Biochemist: A histidine on a strand, flanked by methionines and a partly hydrophobic helix, marks this site on the PTS fructose transporter subunit IIA from Vagococcus.

The target sequence is: MDILREEQIKVAATYANQAEVFTEIAAIAVAANIATQPMEVIASLKAREQEGTTGMMDGFAIPHGKSSAINRPGIIIISLKEGIEWQSLDGQAITFVVALLIPAGEAGTTHIKLLSKVARMLMQEPIKEALKLATTAKEIHQIINSNLGA

The starting minibinder is: MSEEERRKFIATIRFIMQTFRDLNGDENDAEIRKELKEFVRELTKDLKDEDEIDIMEFEYFKFLQ

How do they meet?

Structural biologist: The binder's first helix runs past that histidine, target His64, while its second lies along the target helix bearing Ile112 through Met123. All the complexes here are modelled, and the binding outcomes are predictions drawn from them. Each step is compared with the parent, the best design so far.

Biochemist: What happens with N24D?

Structural biologist: Predicted affinity is lower. Binder Asn24, on the first helix, rests against target Ile112, and the aspartate variant has no reliable pose. A charge may be unwelcome beside that hydrophobic side chain. Asparagine stays.

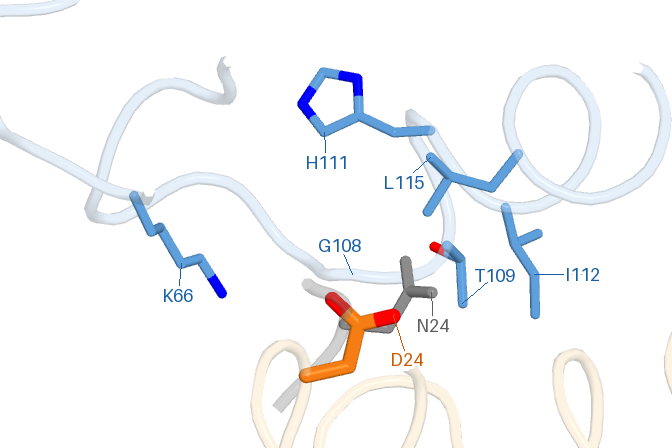
N24D overlaid on the parent's pose near target His111 and Ile112, with the old side chain gray, the new one orange and target residues blue. The close-ups each come from a single predicted structure, whose polar contacts are dashed; the description keeps to bonds found in a majority of the models.

Biochemist: And F15I/T19H/L23A/I32H?

Structural biologist: It comes out far behind in the prediction and is dropped. In the parent, Phe15 covers target Thr54, Gly55, Met56, Ile62 and Leu89; Thr19 meets His64; and Leu23 reaches His64, Leu100, Ile102 and Leu115. Binder Ile32 only grazes the target. The variant cannot be placed with confidence, but shrinking residues 15 and 23 plausibly removes much of the hydrophobic packing.

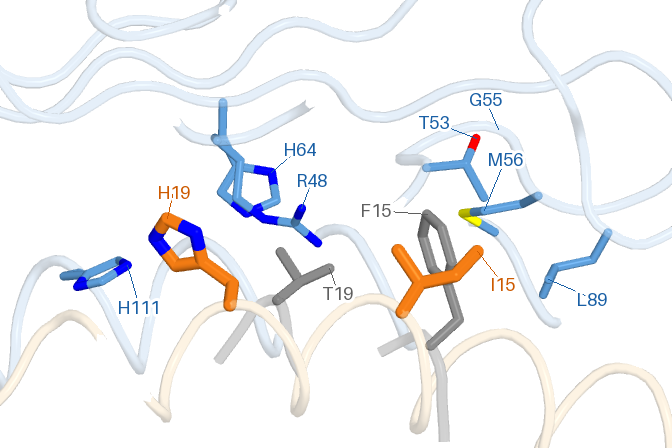
F15I and T19H with target Gly55, Met56, His64 and Leu89.

Biochemist: What about I16F, midway along the first helix?

Structural biologist: Computed binding goes up sharply. Isoleucine touches target Ala119 and Met123, whereas phenylalanine keeps Ala119 and reaches Met56 and Leu122. The larger ring seems to fill the hydrophobic space between the target's loop and helix. Binder Lys8 also gains a salt bridge to target Glu125, though a few contacts elsewhere lapse. This becomes the parent.

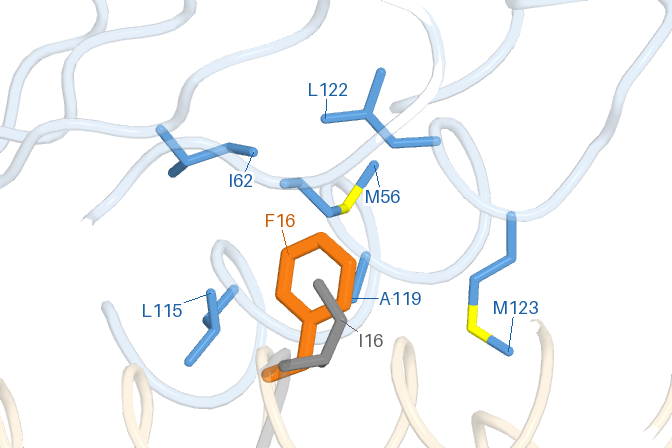
I16F among target Met56, Ala119, Leu122 and Met123.

Biochemist: How does D46G fare?

Structural biologist: The predicted effect is negative, so Asp46 stays. From the loop after the binder's second helix, it forms a salt bridge with target Arg120. Glycine makes no lasting contact, and binder Glu42 and Lys45 lose hold of that arginine too. The aspartate probably secures this edge of the interface.

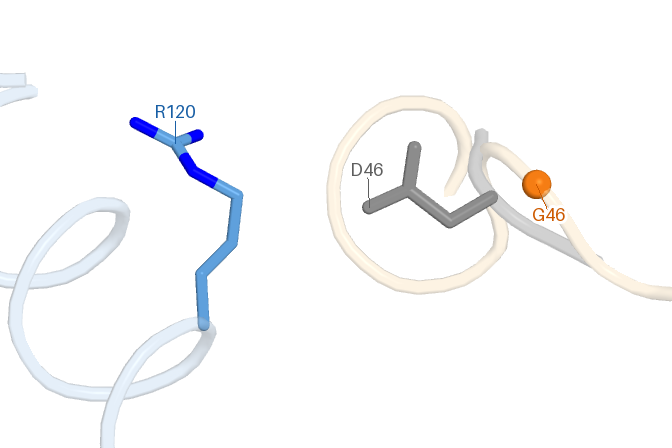
D46G beside target Arg120.

Biochemist: Take T12I/T19I/L23F/E35K.

Structural biologist: Predicted affinity is higher, and all four swaps enter the parent. Binder residue 12 moves from target Met123 to Met56 and Met57. Ile19 adds target Ile62 to the His64 and Leu115 that threonine touched. Phe23 keeps leucine's contacts with target His64 and Ile102 and its backbone hydrogen bond to Lys66, and adds Leu100 and His111. Lys35 lies on target Ile112, as glutamate did. Fuller hydrophobic packing along the first helix is a reasonable explanation, though no single swap can take the credit.

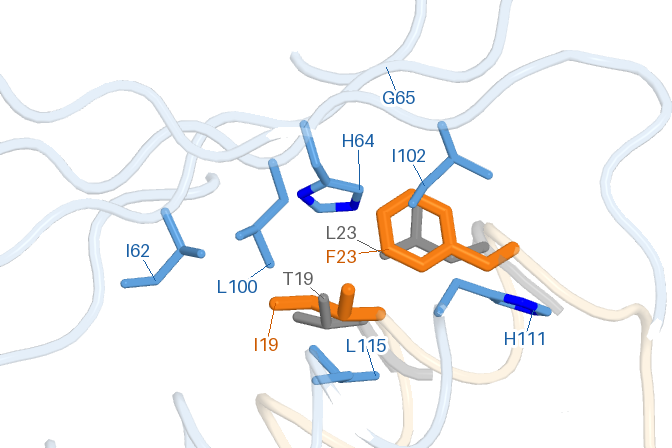
L23F and T19I with target Ile62, His64, Leu100, Ile102 and His111.

Biochemist: What does D22L do on that same helix?

Structural biologist: It is expected to reduce affinity greatly. Asp22 forms a salt bridge with target Arg48 and a hydrogen bond with His64, despite the like charge of Glu51 nearby. Leucine lies against target His64, Gly65 and Lys66 but can make neither bond, and binder Phe23 loses its backbone hydrogen bond. This spot appears to need polar pairing, so the aspartate remains.

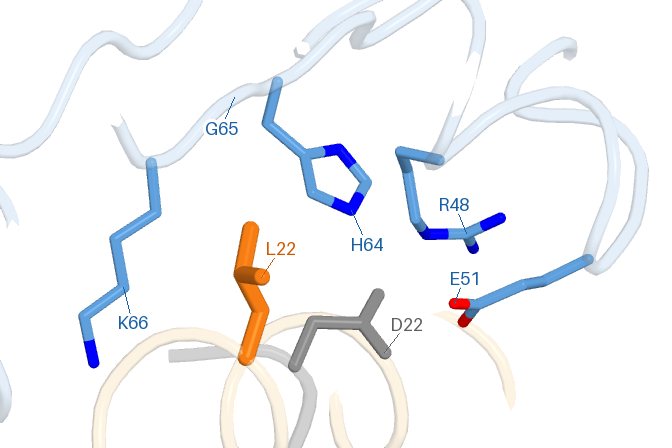
D22L near target Arg48, Glu51, His64 and Lys66.

Biochemist: And on the second helix, F39M/L43E?

Structural biologist: Computed binding goes down steeply, and neither is kept. Phe39 lies on target Leu115 and Ser116, while methionine moves to Ala119 and Met123. Leu43 covers target Ser116 and Ala119, while glutamate turns to Arg120 without a salt bridge. Binder Phe23 and Asn24 also lose target His111. Removing a ring and adding a charge may both unsettle the packing against this helix.

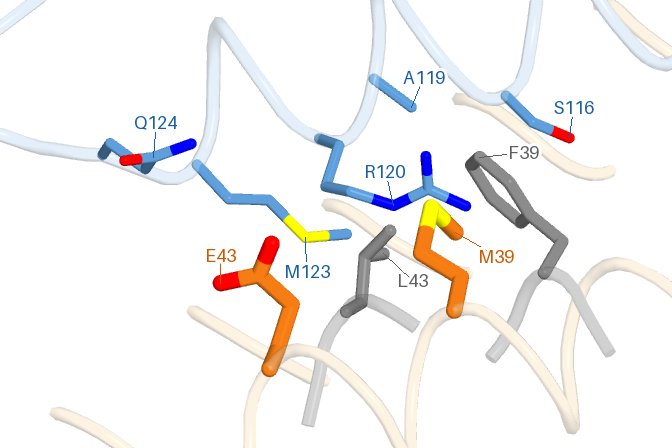
F39M and L43E near target Ser116, Ala119, Arg120 and Met123, with the old binder overlaid on the new pose.

Biochemist: Where does R33K/E42L/L43V/K45E land?

Structural biologist: It comes out behind in the prediction, leaving the parent unchanged. Binder residue 33 has no stable contact either way. Leu42 adds target Ser116, Val43 trades target Ala119 for Arg120 and Met123, and Glu45 replaces a like-charge encounter with Arg120 by a salt bridge. Those changes look attractive, but binder Asn24 loses target Ile112 and its hydrogen bond to His111, which may outweigh them.

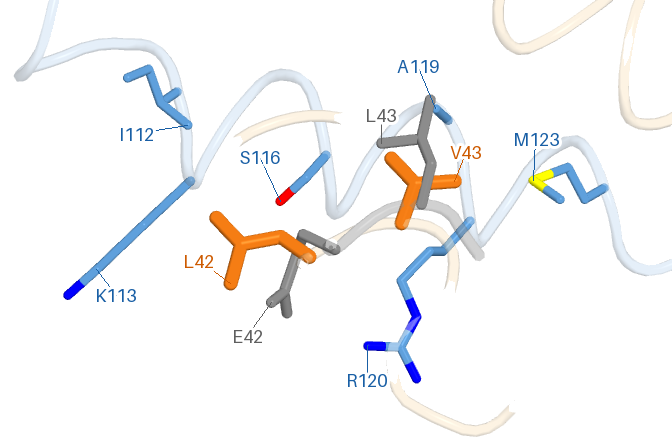
L43V and E42L with target Ser116, Ala119, Arg120 and Met123.

Biochemist: What of F16V/Q18W/I19L/F23Q?

Structural biologist: The predicted effect is strongly negative, and the set is discarded without a dependable pose. The parent's Phe16, Ile19 and Phe23 together cover target residues including Met56, Ile62, His64, Leu100 and Leu115, while its Gln18 merely brushes Arg48. Replacing both rings, one with a small side chain and one with a polar one, probably hollows out the interface.

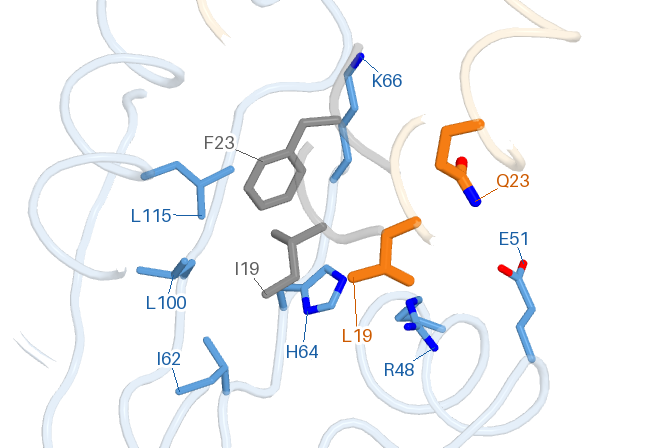
F23Q and I19L overlaid on the parent's pose near target Ile62, His64, Leu100 and Leu115.

Biochemist: How about L43V/E52Q?

Structural biologist: This pair is expected to enhance affinity, and it becomes the parent. Valine touches target Ser116 and Ala119 just as leucine did, and residue 52, on the binder's third helix, has no persistent target contact in either form. Binder Phe16 regains target Leu122, while Glu42 loses a backbone hydrogen bond to Arg120. The contacts don't clearly explain the gain, and L43V also belongs to the earlier set that fell behind.

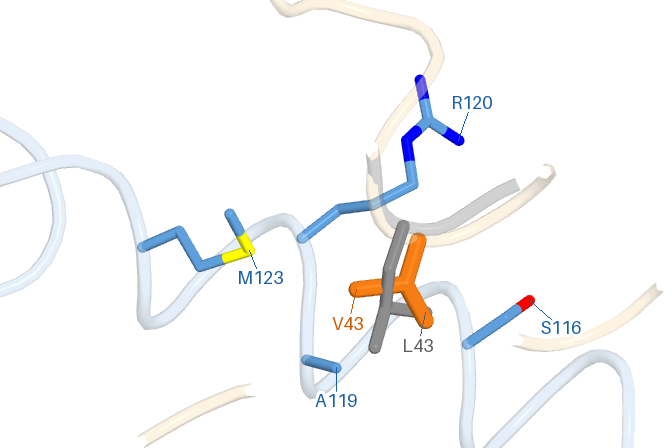
L43V facing target Ser116, Ala119, Arg120 and Met123.

Biochemist: What follows from K8D/F9L/A11I/F39L?

Structural biologist: Predicted affinity is much lower, so none carries forward. Lys8 forms salt bridges with target Asp58 and Glu125; aspartate loses them and keeps only Met57. Leu9 still meets target Met123, Ile11 makes firmer contact with Met57, and Leu39 adds Ile112. Binder Asn24 again loses its hydrogen bond to target His111. Reversing the charge beside acidic partners is a likely cost, though it isn't isolated.

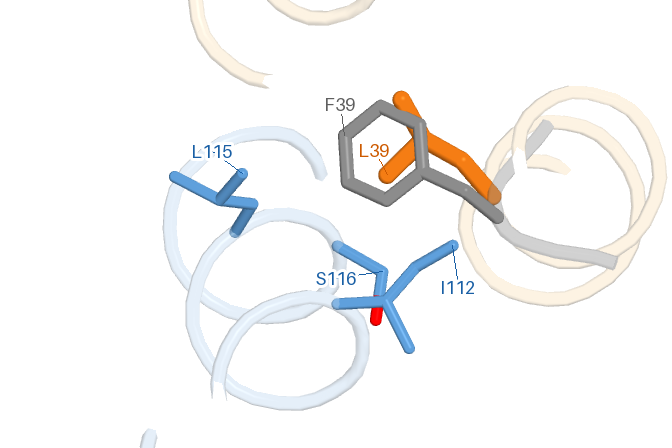
F39L against target Ile112, Leu115 and Ser116.

Biochemist: And E42L alone?

Structural biologist: Computed binding is about the same, and the parent keeps Glu42. The glutamate skims target Ser116 and Arg120, whereas leucine rests on Ser116 and has a backbone hydrogen bond to Arg120. Extra contact at this margin seems to buy little.

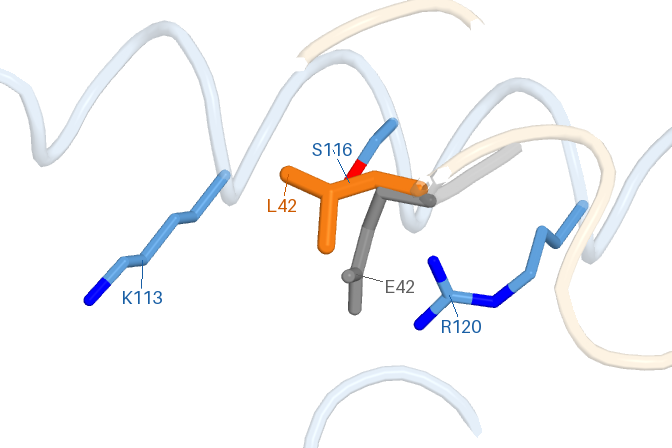
E42L near target Lys113, Ser116 and Arg120.

Biochemist: What is the result for L36Y, also on the second helix?

Structural biologist: It comes out far behind in the prediction and is set aside. Neither side chain holds a target contact, yet binder Phe16 loses target Met56 and Leu115, and Asn24 loses Ile112. The bulkier tyrosine may disturb how the binder's helices fit together, shifting the residues that do face the target.

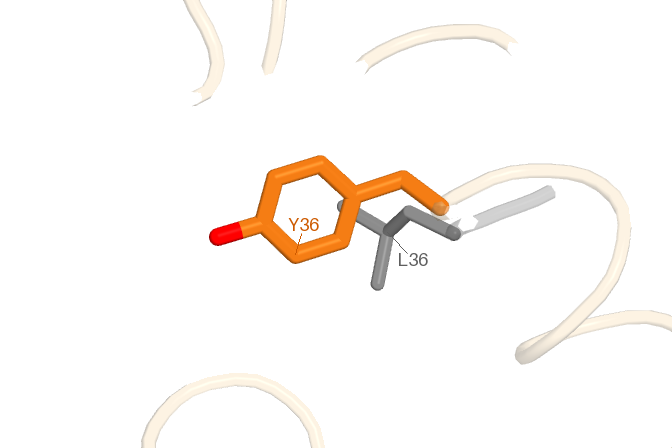
L36Y, with no target residue near enough to be drawn.

Biochemist: Consider K8P/F9M/N24S/E42S.

Structural biologist: Computed binding goes down a long way, and the parent stands. Pro8 keeps target Met57 but gives up the lysine's salt bridges, and proline can distort a helix. Ser24 loses asparagine's hold on target His111 and Ile112. Met9 still touches target Met123, and Ser42 is as marginal as glutamate. Weakening both ends of the first helix could account for the drop.

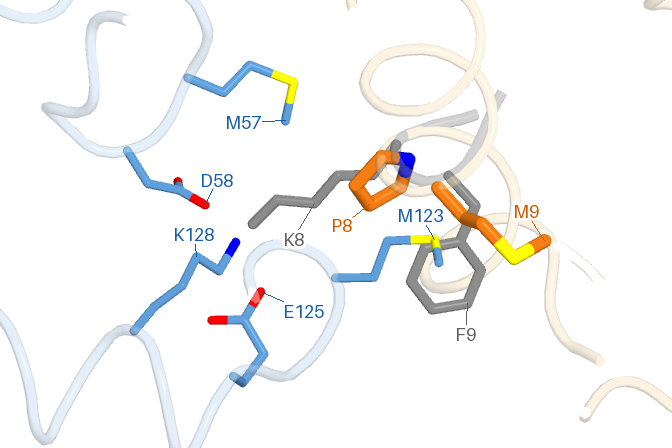
K8P and F9M near target Met57, Asp58, Met123 and Glu125.

Biochemist: What about I13V/F23L/N24D/K45E?

Structural biologist: The predicted effect is heavily negative, so these are dropped. Val13 retains target Met123, but Leu23 loses the ring's contacts with Leu100 and His111. Asp24 leaves target His111 and Ile112, and Glu45 scarcely reaches Arg120. The thinner contact around His111 is a plausible cause, consistent with N24D falling behind on its own.

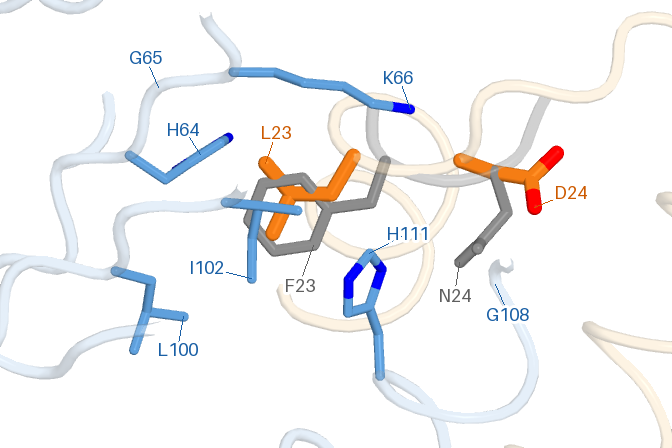
F23L and N24D with target His64, Leu100, Ile102 and His111.

Biochemist: And K8H/F15E/F39Y/K45W?

Structural biologist: These are expected to reduce affinity severely and are not retained. With no trustworthy pose, only the parent offers clues. Glu15 would put a charge where phenylalanine covers target Met56, Ile62 and Leu89, and a mostly neutral His8 would poorly replace lysine's salt bridges. The effects of Tyr39 by target Leu115 and Trp45 by Arg120 can't be separated out.

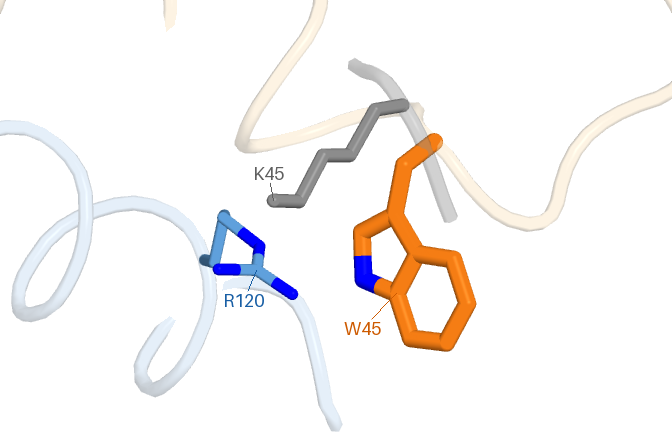
K45W overlaid on the parent's pose beside target Arg120.

Biochemist: How does F23P turn out?

Structural biologist: Predicted affinity is far lower, and phenylalanine stays. The ring's contacts with target His64, Leu100, Ile102 and His111 vanish, along with the backbone hydrogen bond to Lys66. The pose shifts, leaving proline against target Glu51, and binder Phe16 loses target Leu115 and Val118. Proline probably both empties the pocket and strains the helix.

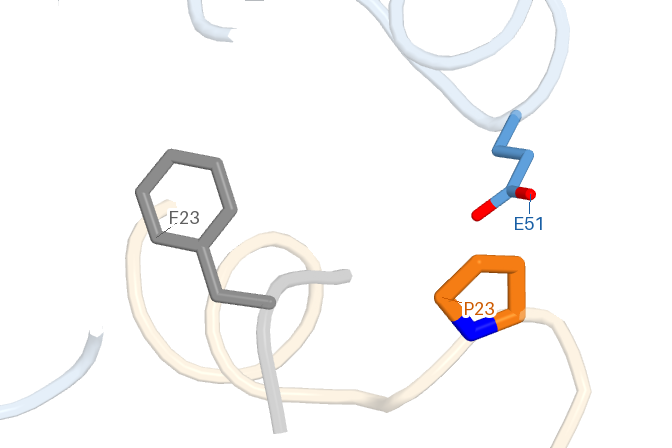
F23P near target Glu51, with the old binder overlaid on the new pose.

Biochemist: What happens with K8R/I12R/R33K/K45E?

Structural biologist: Computed binding goes down. Arg8 pairs with target Asp58 and Asp90 instead of Asp58 and Glu125. Arg12 keeps isoleucine's methionine contacts and takes over target Glu125, but sits near the positive Lys128. Glu45 pairs with target Arg120, and Lys33 remains uninvolved. Meanwhile binder Phe16 loses target Val118, and Val43 loses Ser116. The new salt bridges may not repay the lost packing and a charge among methionines, so the parent is unchanged.

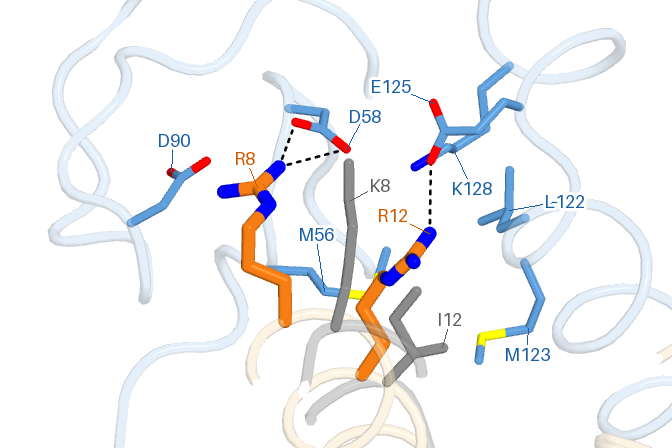
I12R and K8R with target Met56, Asp58, Asp90, Glu125 and Lys128.

Biochemist: Which design is best overall?

Structural biologist: The one carrying T12I/I16F/T19I/L23F/E35K/L43V/E52Q. It comes out far ahead of the start in the prediction, with a confidently modelled interface.

Its sequence is: MSEEERRKFIAIIRFFMQIFRDFNGDENDAEIRKKLKEFVREVTKDLKDEDQIDIMEFEYFKFLQ

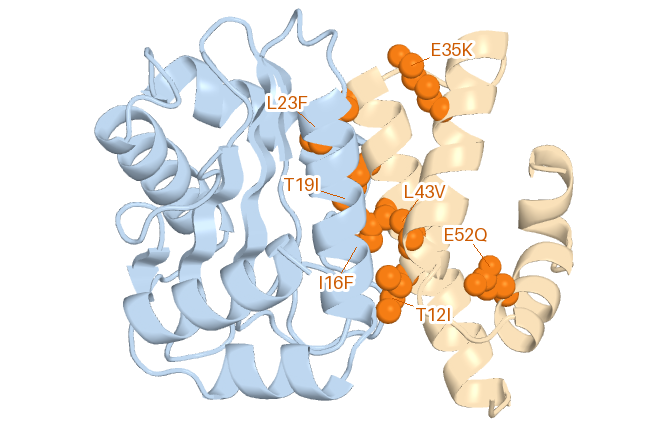
The whole final complex, with the target pale blue, the binder pale orange and side chains that differ from the start as orange spheres.

Biochemist: So what does this target want from a binder?

Structural biologist: The predictions favor a hydrophobic stripe along the first helix. Phe16, between target Met56 and Ala119, has the clearest support, along with Phe23 by Leu100 and Ile102. Binder Phe15, Ile12 and Ile19 complete the stripe, and Phe39 and Val43 cover the target helix, though these are judged only in combinations.

Around that core, the models favor Asp22 for target Arg48 and His64, a neutral Asn24 by His111, and Asp46 for Arg120, probably with Lys8 for Asp58 and Glu125. They argue against shrinking the central rings, placing charges or proline in the stripe, making residue 22 hydrophobic, or putting a bulky ring at residue 36. Added contacts at the margins help little in these predictions, and variants that gain them while loosening the core tend to fall behind.